Reshaping an antibody interface against a Clostridium DUF5659 protein

A phenylalanine on a loop, with helices to one side and strands to the other, marks the site examined here on a DUF5659 domain-containing protein from Clostridium. The binder is an antibody Fv with heavy and light chains. All structures and outcomes below are model predictions, and none has been tested by experiment.

The target sequence is: MSSIYKTSSNNCAAFLLYFGYAFTLEEDLNNKVYFKFDATEAGFFDSLQDFKDACKDRRSVYVDYARLIYLQDFIRKSVRIYKENKKGDEVNER

The starting design is: VH: QVQLVQSGAEVKKPGASVKVSCKASGYTFSDHGIHWVRQAPGQGLEWMGYIVPIIGYTKYNEKFRGKATMTSDTSASTAYMELSSLRSDDTAVYYCARARYFFGAMDYWGQGTTVTVSS VL: DIVMTQSPSTLSASVGDRVTITCKASQDIDNKLAWYQQKPGKAPKLLISDADSLESGVPSRFSGSGSGTEFTLTISSLQPDDFATYFCQQNDDFIWTFGQGTKLEIK

In silico complex, binder last:
């Protein structure tokens, strides 16, 4: 049974982060970055379903707009920093 | 210079509580998680859990659930760990350590806080 | 939980020796393993992350290898400053575990 949910969607990751779910980062063989979430956390799948329903205009989700914008920016920053550190490691191997 | 400075040594009686602080400097506090690690006298390292200050997310080793409470104050760049209902076997050195990223290897460590619990 | 088992528990060696410490994981953790050095009375220090990535400022005589379930830390020519306790640690998921440690003593 998998306890890890992975997504490459910045919008999905920001939504989950806003509702209190932390992530780690992983890069696949094609250098694509994924957000990994602990899917055993209480309410995780309900929040994920809320995101999916909101994306299809089937559900209204109330958020603090300023907080969400801050966390979306944090998501982009986290990916940038992660990739920059990986590039540094590759250079040092030469 | 990344630095984690912990509060000083504590001597407590059984049944008391203690709150250890970990003040961070040299980086953006909310960009990194903070781990807490225990080392009993003459023993190895034991991961207690971590906190993610940007959202207040905590994850505990089940052994310490209910014993330890991890919090943070982003405005003070400080993480805290409170131990409740102290027993003599809670005597240990308690370390805070920064995660390399949001979660990652523990790349910078505090100096440790010795907590002694004796009757 | 993922159990990390180190061997040996204690290792006696002389300055100049080549030393190898092994860490085994109870399940596949890919390359999500770190090595730490701890001297008496001091906080641990990160040596290696992601199984084989040497941390900045760590002497090149230290190296790490392995993936999956079996990992090694190697010191190619032991120096006096290297006598310490070494810990491996897995970080493949949201629950983190240390090995029991390997004490490296002067012979």
């Amino acid at each position: 049974m998998s306890s890890i949910y992975k997504t490459s969607s910045n919008n999905c990751a920001a939504f989950l982060l806003y509702f209190g779910y932390a992530f780690t980062l992983e890069e696949d063989l094609n250098n694509k970055v994924y957000f990994k979430f602990d899917a055993t956390e209480a309410g995780f799948f309900d929040s994920l379903q809320d995101f999916k329903d909101a994306c299809k205009d089937r559900r209204s989700v109330y958020v603090d707009y300023a907080r969400l914008i801050y966390l979306q920016d944090f998501i982009r920053k986290s990916v940038r920093i992660y990739k920059e550190n990986k590039k540094g490691d590759e250079v040092n191997e030469r | 210079q990344v630095q984690l400075v912990q509060s000083g040594a504590e001597v407590k009686k059984p049944g008391a509580s203690v709150k250890v602080s970990c003040k961070a400097s040299g980086y953006t506090f909310s960009d990194h998680g903070i781990h807490w690690v225990r080392q009993a006298p003459g023993q190895g390292l034991e991961w207690m859990g971590y906190i993610v200050p940007i959202i207040g997310y905590t994850k505990y080793n089940e052994k310490f659930r209910g014993k330890a409470t991890m919090t943070s104050d982003t405005s003070a760049s400080t993480a805290y760990m409170e131990l409740s209902s102290l027993r003599s076997d809670d005597t240990a050195v308690y370390y805070c350590a920064r995660a390399r990223y949001f979660f990652g290897a523990m790349d910078y460590w505090g100096q440790g806080t010795t907590v002694t619990v004796s009757s | 939980d993922i159990v990390m088992t180190q061997s040996p528990s204690t290792l006696s060696a002389s300055v100049g020796d080549r030393v190898t410490i092994t860490c085994k994981a109870s399940q596949d953790i890919d390359n999500k393993l770190a090595w730490y050095q701890q001297k008496p009375g001091k906080a641990p220090k990160l040596l290696i992350s992601d199984a084989d990535s040497l941390e900045s400022g760590v002497p090149s005589r230290f190296s790490g290898s392995g993936s999956g379930t079996e990992f090694t830390l190697t010191i190619s020519s032991l120096q006096p400053d290297d006598f310490a306790t070494y810990f491996c640690q897995q970080n493949d998921d949201f629950i983190w575990t240390f090995g029991q440690g390997t004490k490296l003593e002067i012979k």

Numbering runs sequentially along each chain rather than by an antibody scheme. The loop phenylalanine, target F23, initially touches heavy F102, heavy F103 and light F94. Each round alters the template, meaning the best design so far, and is judged against it.

Round 1 changes the heavy chain from I to L at position 55 and F to A at position 103. Against the template, predicted binding is much worse. Heavy I55 in CDR-H2 rests on target L17, G20 and A22, while heavy F103 in CDR-H3 covers target F23 and T24. The variant cannot be placed reliably. Altered branching or the missing ring could spoil the fit, but their effects cannot be separated.

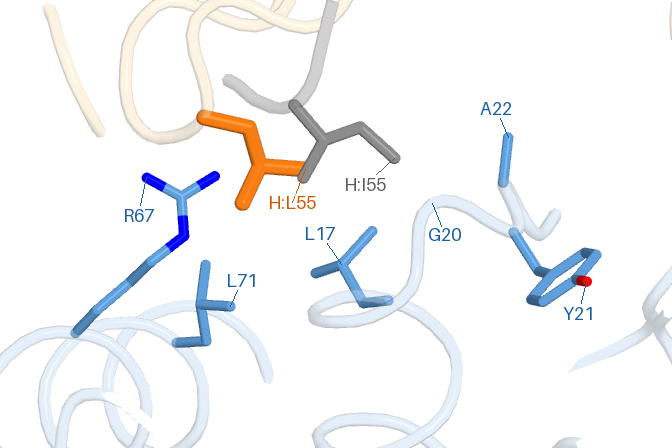
Heavy I to L at position 55 is shown near target L17, A22 and L71, with the old side chain gray, the new one orange and target residues blue. In every panel, a dashed line is a polar contact in that particular model; the discussion ignores those that don't recur across predictions.

Round 2 changes heavy K to Y at position 59 and Y to Q at position 101. According to the prediction, the binder becomes far worse at holding the target. Heavy K59 forms salt bridges with target D38 and E41, and heavy Y101 lies against target Y82 and N85. No dependable complex emerges, perhaps because a complementary charge and an aromatic surface disappear together.

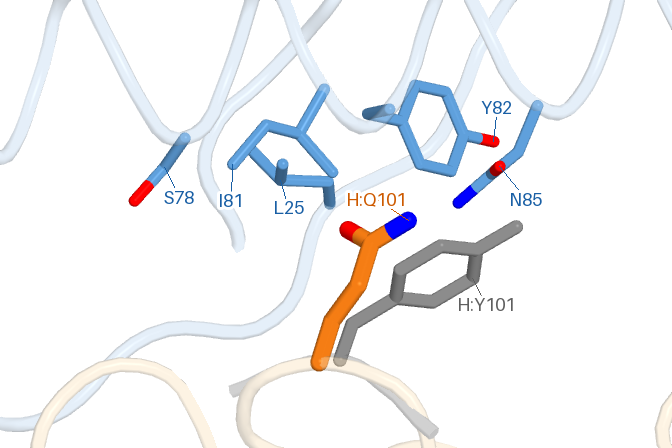
Heavy Y to Q at position 101 is overlaid on the template's pose near target I81, Y82 and N85.

Round 3 changes heavy S to Q at position 30 and D to Y at position 31, both in CDR-H1. The pair is expected to make a much looser binder. Heavy S30 only grazes target Y70 and F74, whereas heavy D31 pairs with the charge of target K77. Losing that salt bridge or adding bulk may be responsible, although the new arrangement is too uncertain to tell.

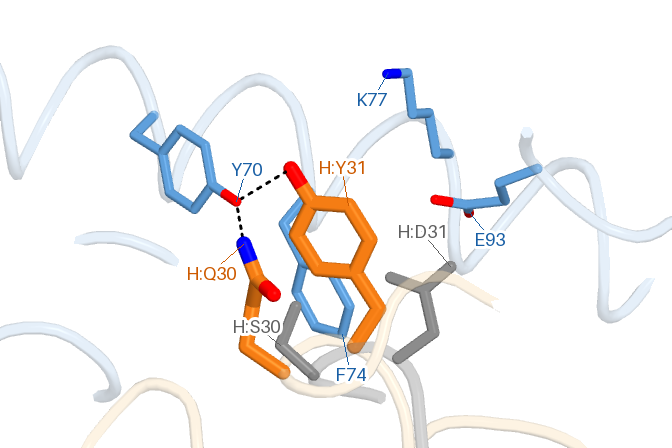
Heavy S to Q at position 30 and D to Y at position 31 appear with target Y70, F74 and K77.

Round 4 changes heavy Y to E at position 57 and light F to Y at position 94. The computed effect on binding is a large decrease. Heavy Y57 touches target A22 and hydrogen-bonds to target E41, which a glutamate might repel. Light F94 in CDR-L3 nestles among target I4, F23, T24, F37 and D38, where an added hydroxyl might fit poorly. Without a trustworthy pose, both explanations remain conjecture.

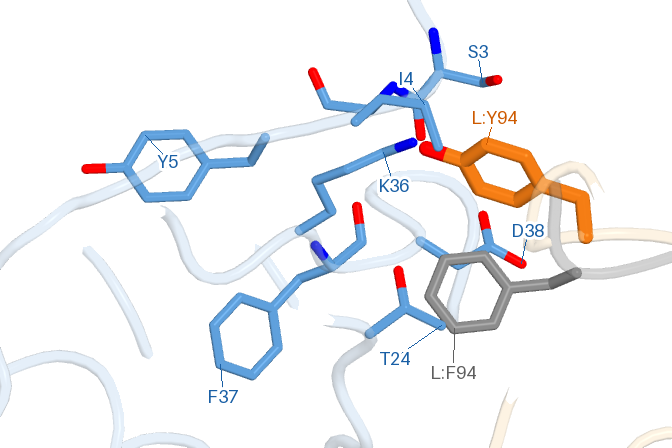
Light F to Y at position 94 is overlaid on the template's pose near target I4, T24 and F37.

Round 5 changes heavy Y to K at position 57. Compared with the template, modelled binding is better. Tyrosine's packing and hydrogen bond give way to a salt bridge with target E41, suggesting that a flexible, positive side chain suits this acidic edge. The variant becomes the template.

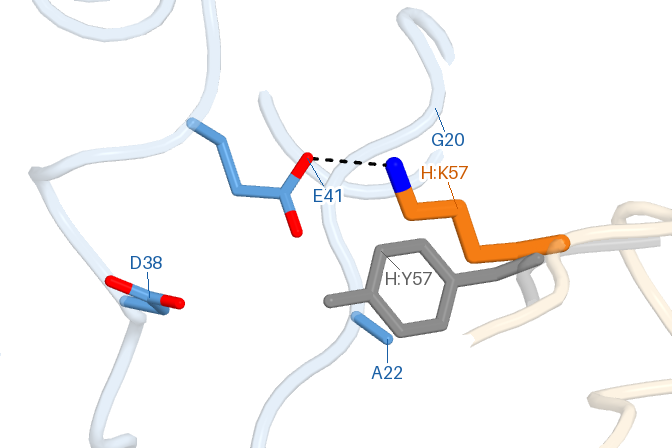
Heavy Y to K at position 57 is shown with target A22, D38 and E41.

Round 6 changes heavy F to N at position 102 and F to W at position 103. The prediction has the binder holding the target no better or worse, so the template stays. Heavy 102 trades contact with target F74 for a hydrogen bond to the backbone of target F23. Heavy W103 keeps target F23 and T24 but leaves A22, which heavy I55 picks up. These exchanges may roughly cancel.

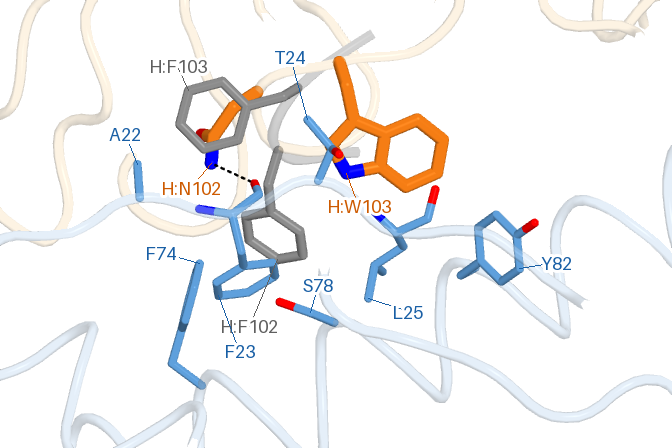
Heavy F to N at position 102 and F to W at position 103 appear with target F23, T24 and F74.

Round 7 changes light D to N at position 92. The resulting binder is predicted to be neither tighter nor looser, and is not kept. A salt bridge to target K36 becomes a backbone hydrogen bond, and heavy I55 again reaches target A22. The negative charge here appears dispensable.

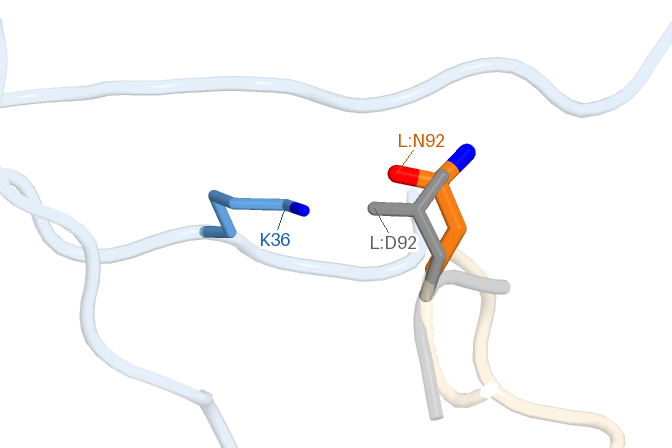
Light D to N at position 92 is shown beside target K36.

Round 8 changes heavy I to E at position 55. Computed binding falls sharply. In the template, this isoleucine sits against target L17 and G20, and the variant has no convincing placement. A carboxylate is costly to strip of water, and this largely nonpolar patch probably offers little in return.

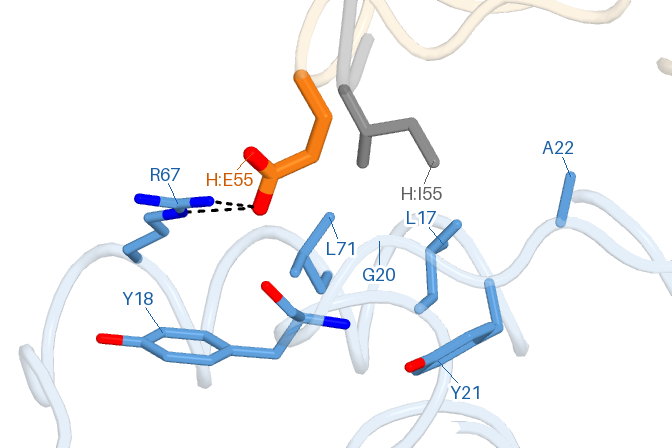
Heavy I to E at position 55 appears among target L17, G20, Y21 and A22.

Round 9 changes heavy F to N at position 103 and light D to Y at position 93. Predicted binding is about equal to that of the template, which remains in place. Heavy N103 retains target T24 but gives up F23 and A22, with heavy I55 taking up the latter. Light 93 loses its faint contact with target S2. An aromatic ring at heavy 103 seems unnecessary, at least in this combination.

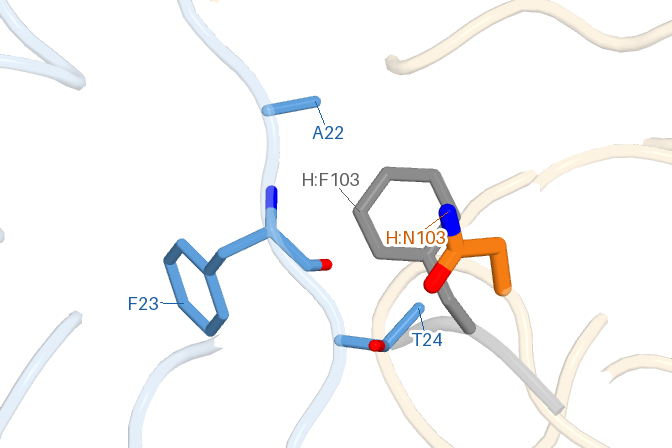
Heavy F to N at position 103 is shown with target A22, F23 and T24.

Round 10 changes heavy G to A at position 33 and K to Y at position 57. By the prediction, the binder holds the target about as well as before, and the template is retained. Heavy 33 makes no lasting contact in either form, while heavy Y57 replaces the salt bridge with its original contacts to target A22 and E41. The binder also shifts, letting heavy D31 hydrogen-bond to target Y70 and heavy I55 reach target Y21 and A22. These gains may offset the loss of lysine.

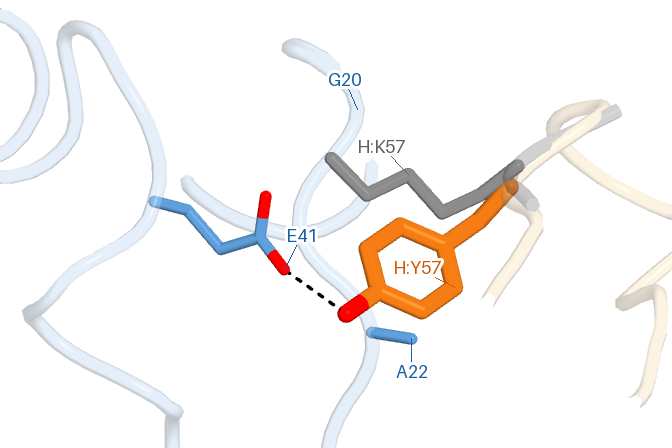
Heavy K to Y at position 57 appears beside target G20, A22 and E41.

Round 11 changes heavy K to R at position 57. This is expected to make a looser binder than the template. Arginine preserves the salt bridge to target E41 and adds a hydrogen bond to the backbone of target G20, so the contacts do not explain the decline. Positive charge alone is apparently not enough to match lysine.

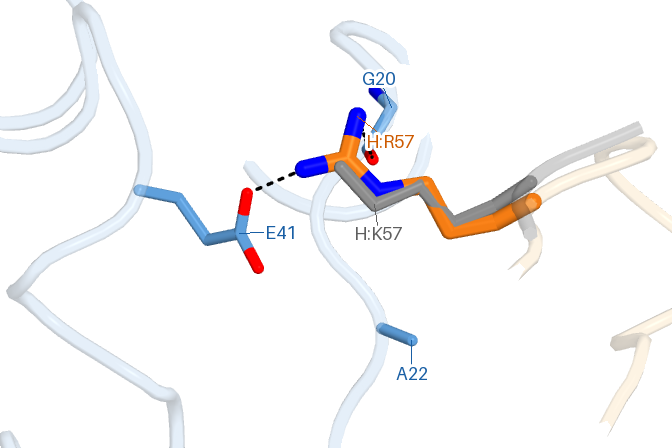
Heavy K to R at position 57 is shown with target G20, A22 and E41.

Round 12 changes heavy S to T at position 30 and R to E at position 100. The computed effect is a large increase in binding, and both changes enter the template. Threonine brushes target Y70 and F74 just as serine does. Heavy R100 scarcely reaches target N85, and the glutamate has no persistent partner, so direct contacts leave the gain unexplained. The charge reversal might suit the lysine-bearing target helix nearby, but neither change is tested alone.

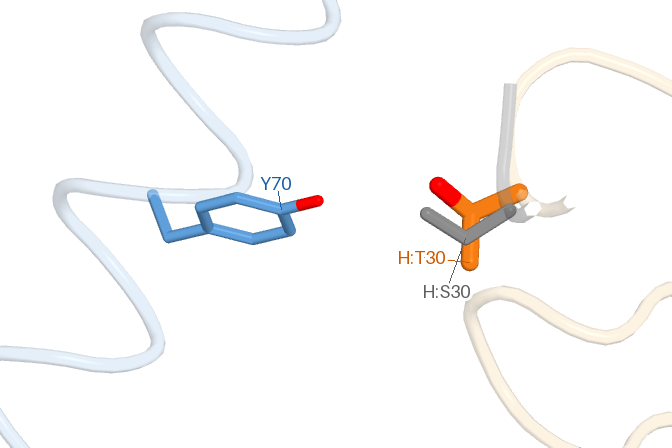
Heavy S to T at position 30 appears next to target Y70.

Round 13 changes heavy Y to K at position 50 and light F to W at position 94. Set against the template, modelled binding is far worse. Heavy 50 loses a marginal contact with target E41. Light W94 stays on target K36, F37 and D38 but leaves I4 and T24. The binder moves, gaining a salt bridge from heavy K59 to target E41 and some new CDR-H3 packing, while heavy Y101 loses its hydrogen bond to target N85 and heavy F102 and F103 leave target A22. The larger ring may force this move, though the new lysine could contribute.

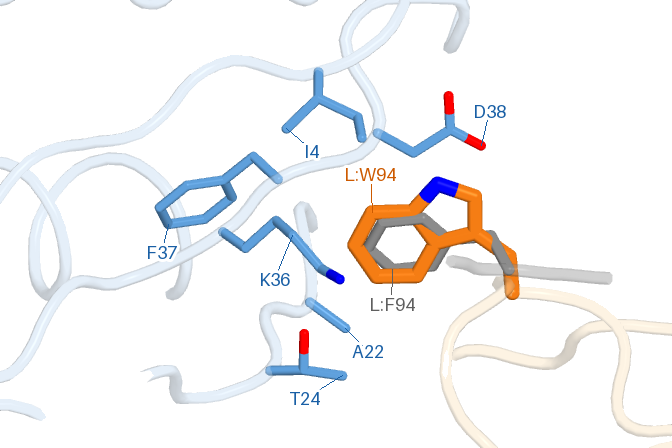
Light F to W at position 94 is shown among target I4, T24, K36, F37 and D38.

Round 14 changes heavy I to L at position 54 and F to L at position 103. According to the prediction, the pair makes the binder better at holding the target, and it is carried forward. Heavy L54 keeps the backbone hydrogen bond to target R67 and the contacts with L71 and F74, releasing Y70. Heavy L103 covers target F23 and T24 without A22. Elsewhere, heavy D31 settles against target F74 and heavy Y101 against target I81 and N85, while heavy V52 and light D93 lose contacts. One or both leucines may let the loops sit more closely on the helical surface.

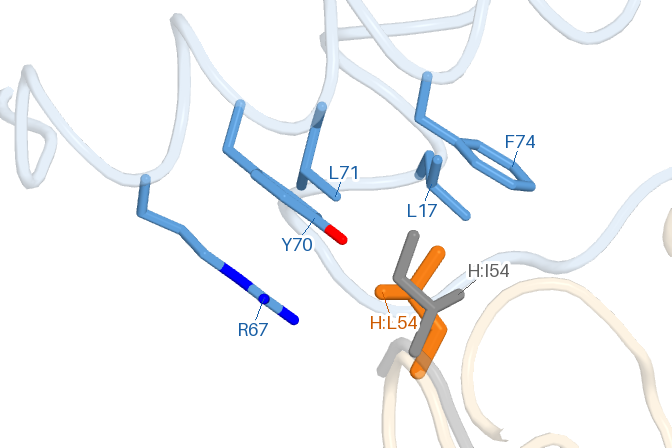
Heavy I to L at position 54 appears with target R67, Y70, L71 and F74.

Round 15 changes heavy Y to P at position 101 and light W to L at position 96. The expected result is a far looser binder. Heavy 101 abandons target I81, Y82 and N85 for F23 and L25. Light 96 has no stable target contact either way, but its tryptophan may support neighboring loops. Light F94 loses target I4 and F23, light S53 loses its hydrogen bond to target K86, and light D92 approaches the like-charged target E26. Either change could spread this disturbance.

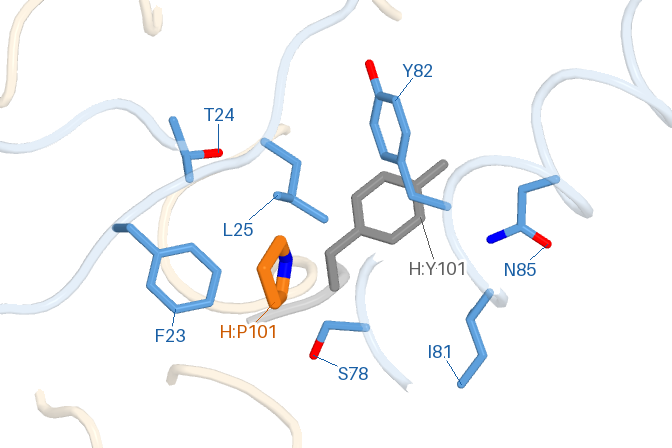
Heavy Y to P at position 101 is shown with target F23, L25, I81, Y82 and N85.

Round 16 changes light D to N at position 92, now in the updated template. Computed binding is essentially unchanged, and the aspartate stays. The backbone hydrogen bond to target K36 persists, while another hydrogen bond replaces the salt bridge. As in round 7, a neutral polar group seems sufficient.

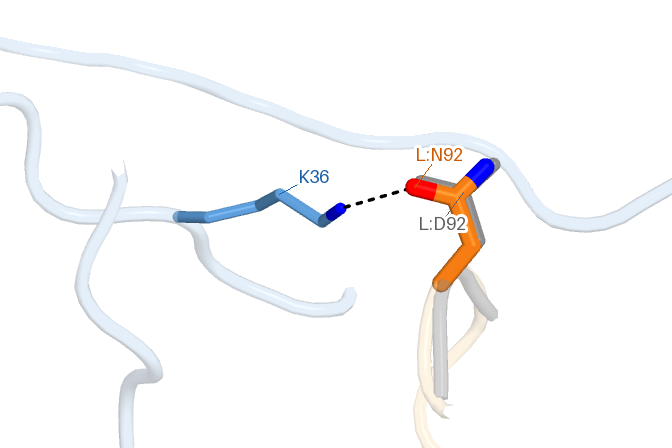
Light D to N at position 92 appears with target K36.

Round 17 changes heavy F to Y at position 102 and light F to D at position 94. Relative to the template, predicted binding is much worse. Heavy F102 fits among target L17, A22, F23 and F74, while light F94 spans target F23 and the adjoining strands. No reliable complex results. Adding a hydroxyl and a charge at these packing sites is probably costly, though each one's share is unknown.

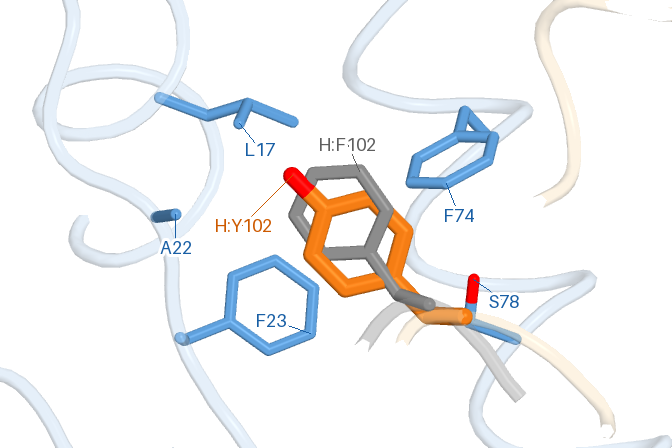
Heavy F to Y at position 102 is shown among target L17, A22, F23 and F74.

The best design overall comes from round 14 and is predicted to bind far better than the start, with a confidently modelled interface. It carries heavy T30, L54, K57, E100 and L103 with the original light chain.

Its sequence is: VH: QVQLVQSGAEVKKPGASVKVSCKASGYTFTDHGIHWVRQAPGQGLEWMGYIVPLIGKTKYNEKFRGKATMTSDTSASTAYMELSSLRSDDTAVYYCARAEYFLGAMDYWGQGTTVTVSS VL: DIVMTQSPSTLSASVGDRVTITCKASQDIDNKLAWYQQKPGKAPKLLISDADSLESGVPSRFSGSGSGTEFTLTISSLQPDDFATYFCQQNDDFIWTFGQGTKLEIK

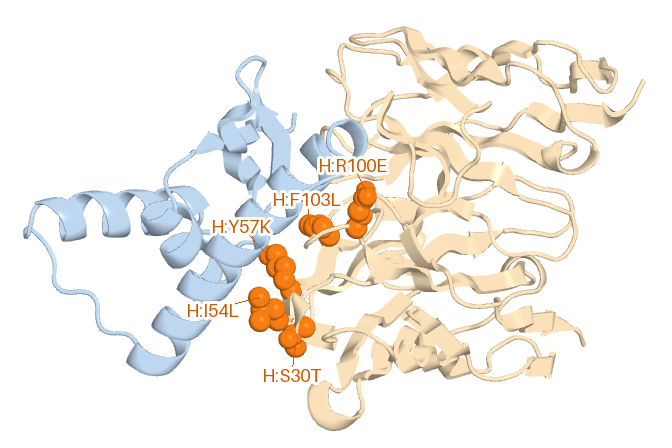
The whole final complex shows the target in pale blue, the binder in pale orange and side chains that differ from the start as orange spheres.

For this target, the predictions favor a nonpolar center, with heavy L54, I55, F102 and L103 covering the surface around target L17, A22, F23, L71 and F74. Aromatic side chains flank it, light F94 on the strands and heavy Y101 on the helix at target Y82. Around the rim, they favor complementary charges: heavy K57 and K59 facing target E41 and D38, heavy D31 facing target K77, and light K32 and D50 facing target E26 and K86. Heavy T30 and E100 are favored as a pair, as are the two leucines, while heavy 103 and light 92 allow some variety.

The clearest things to avoid, going by single changes, are glutamate at heavy 55 and arginine in place of lysine at heavy 57. The predictions also discourage replacing light F94 or heavy Y101, although that evidence comes entirely from paired changes.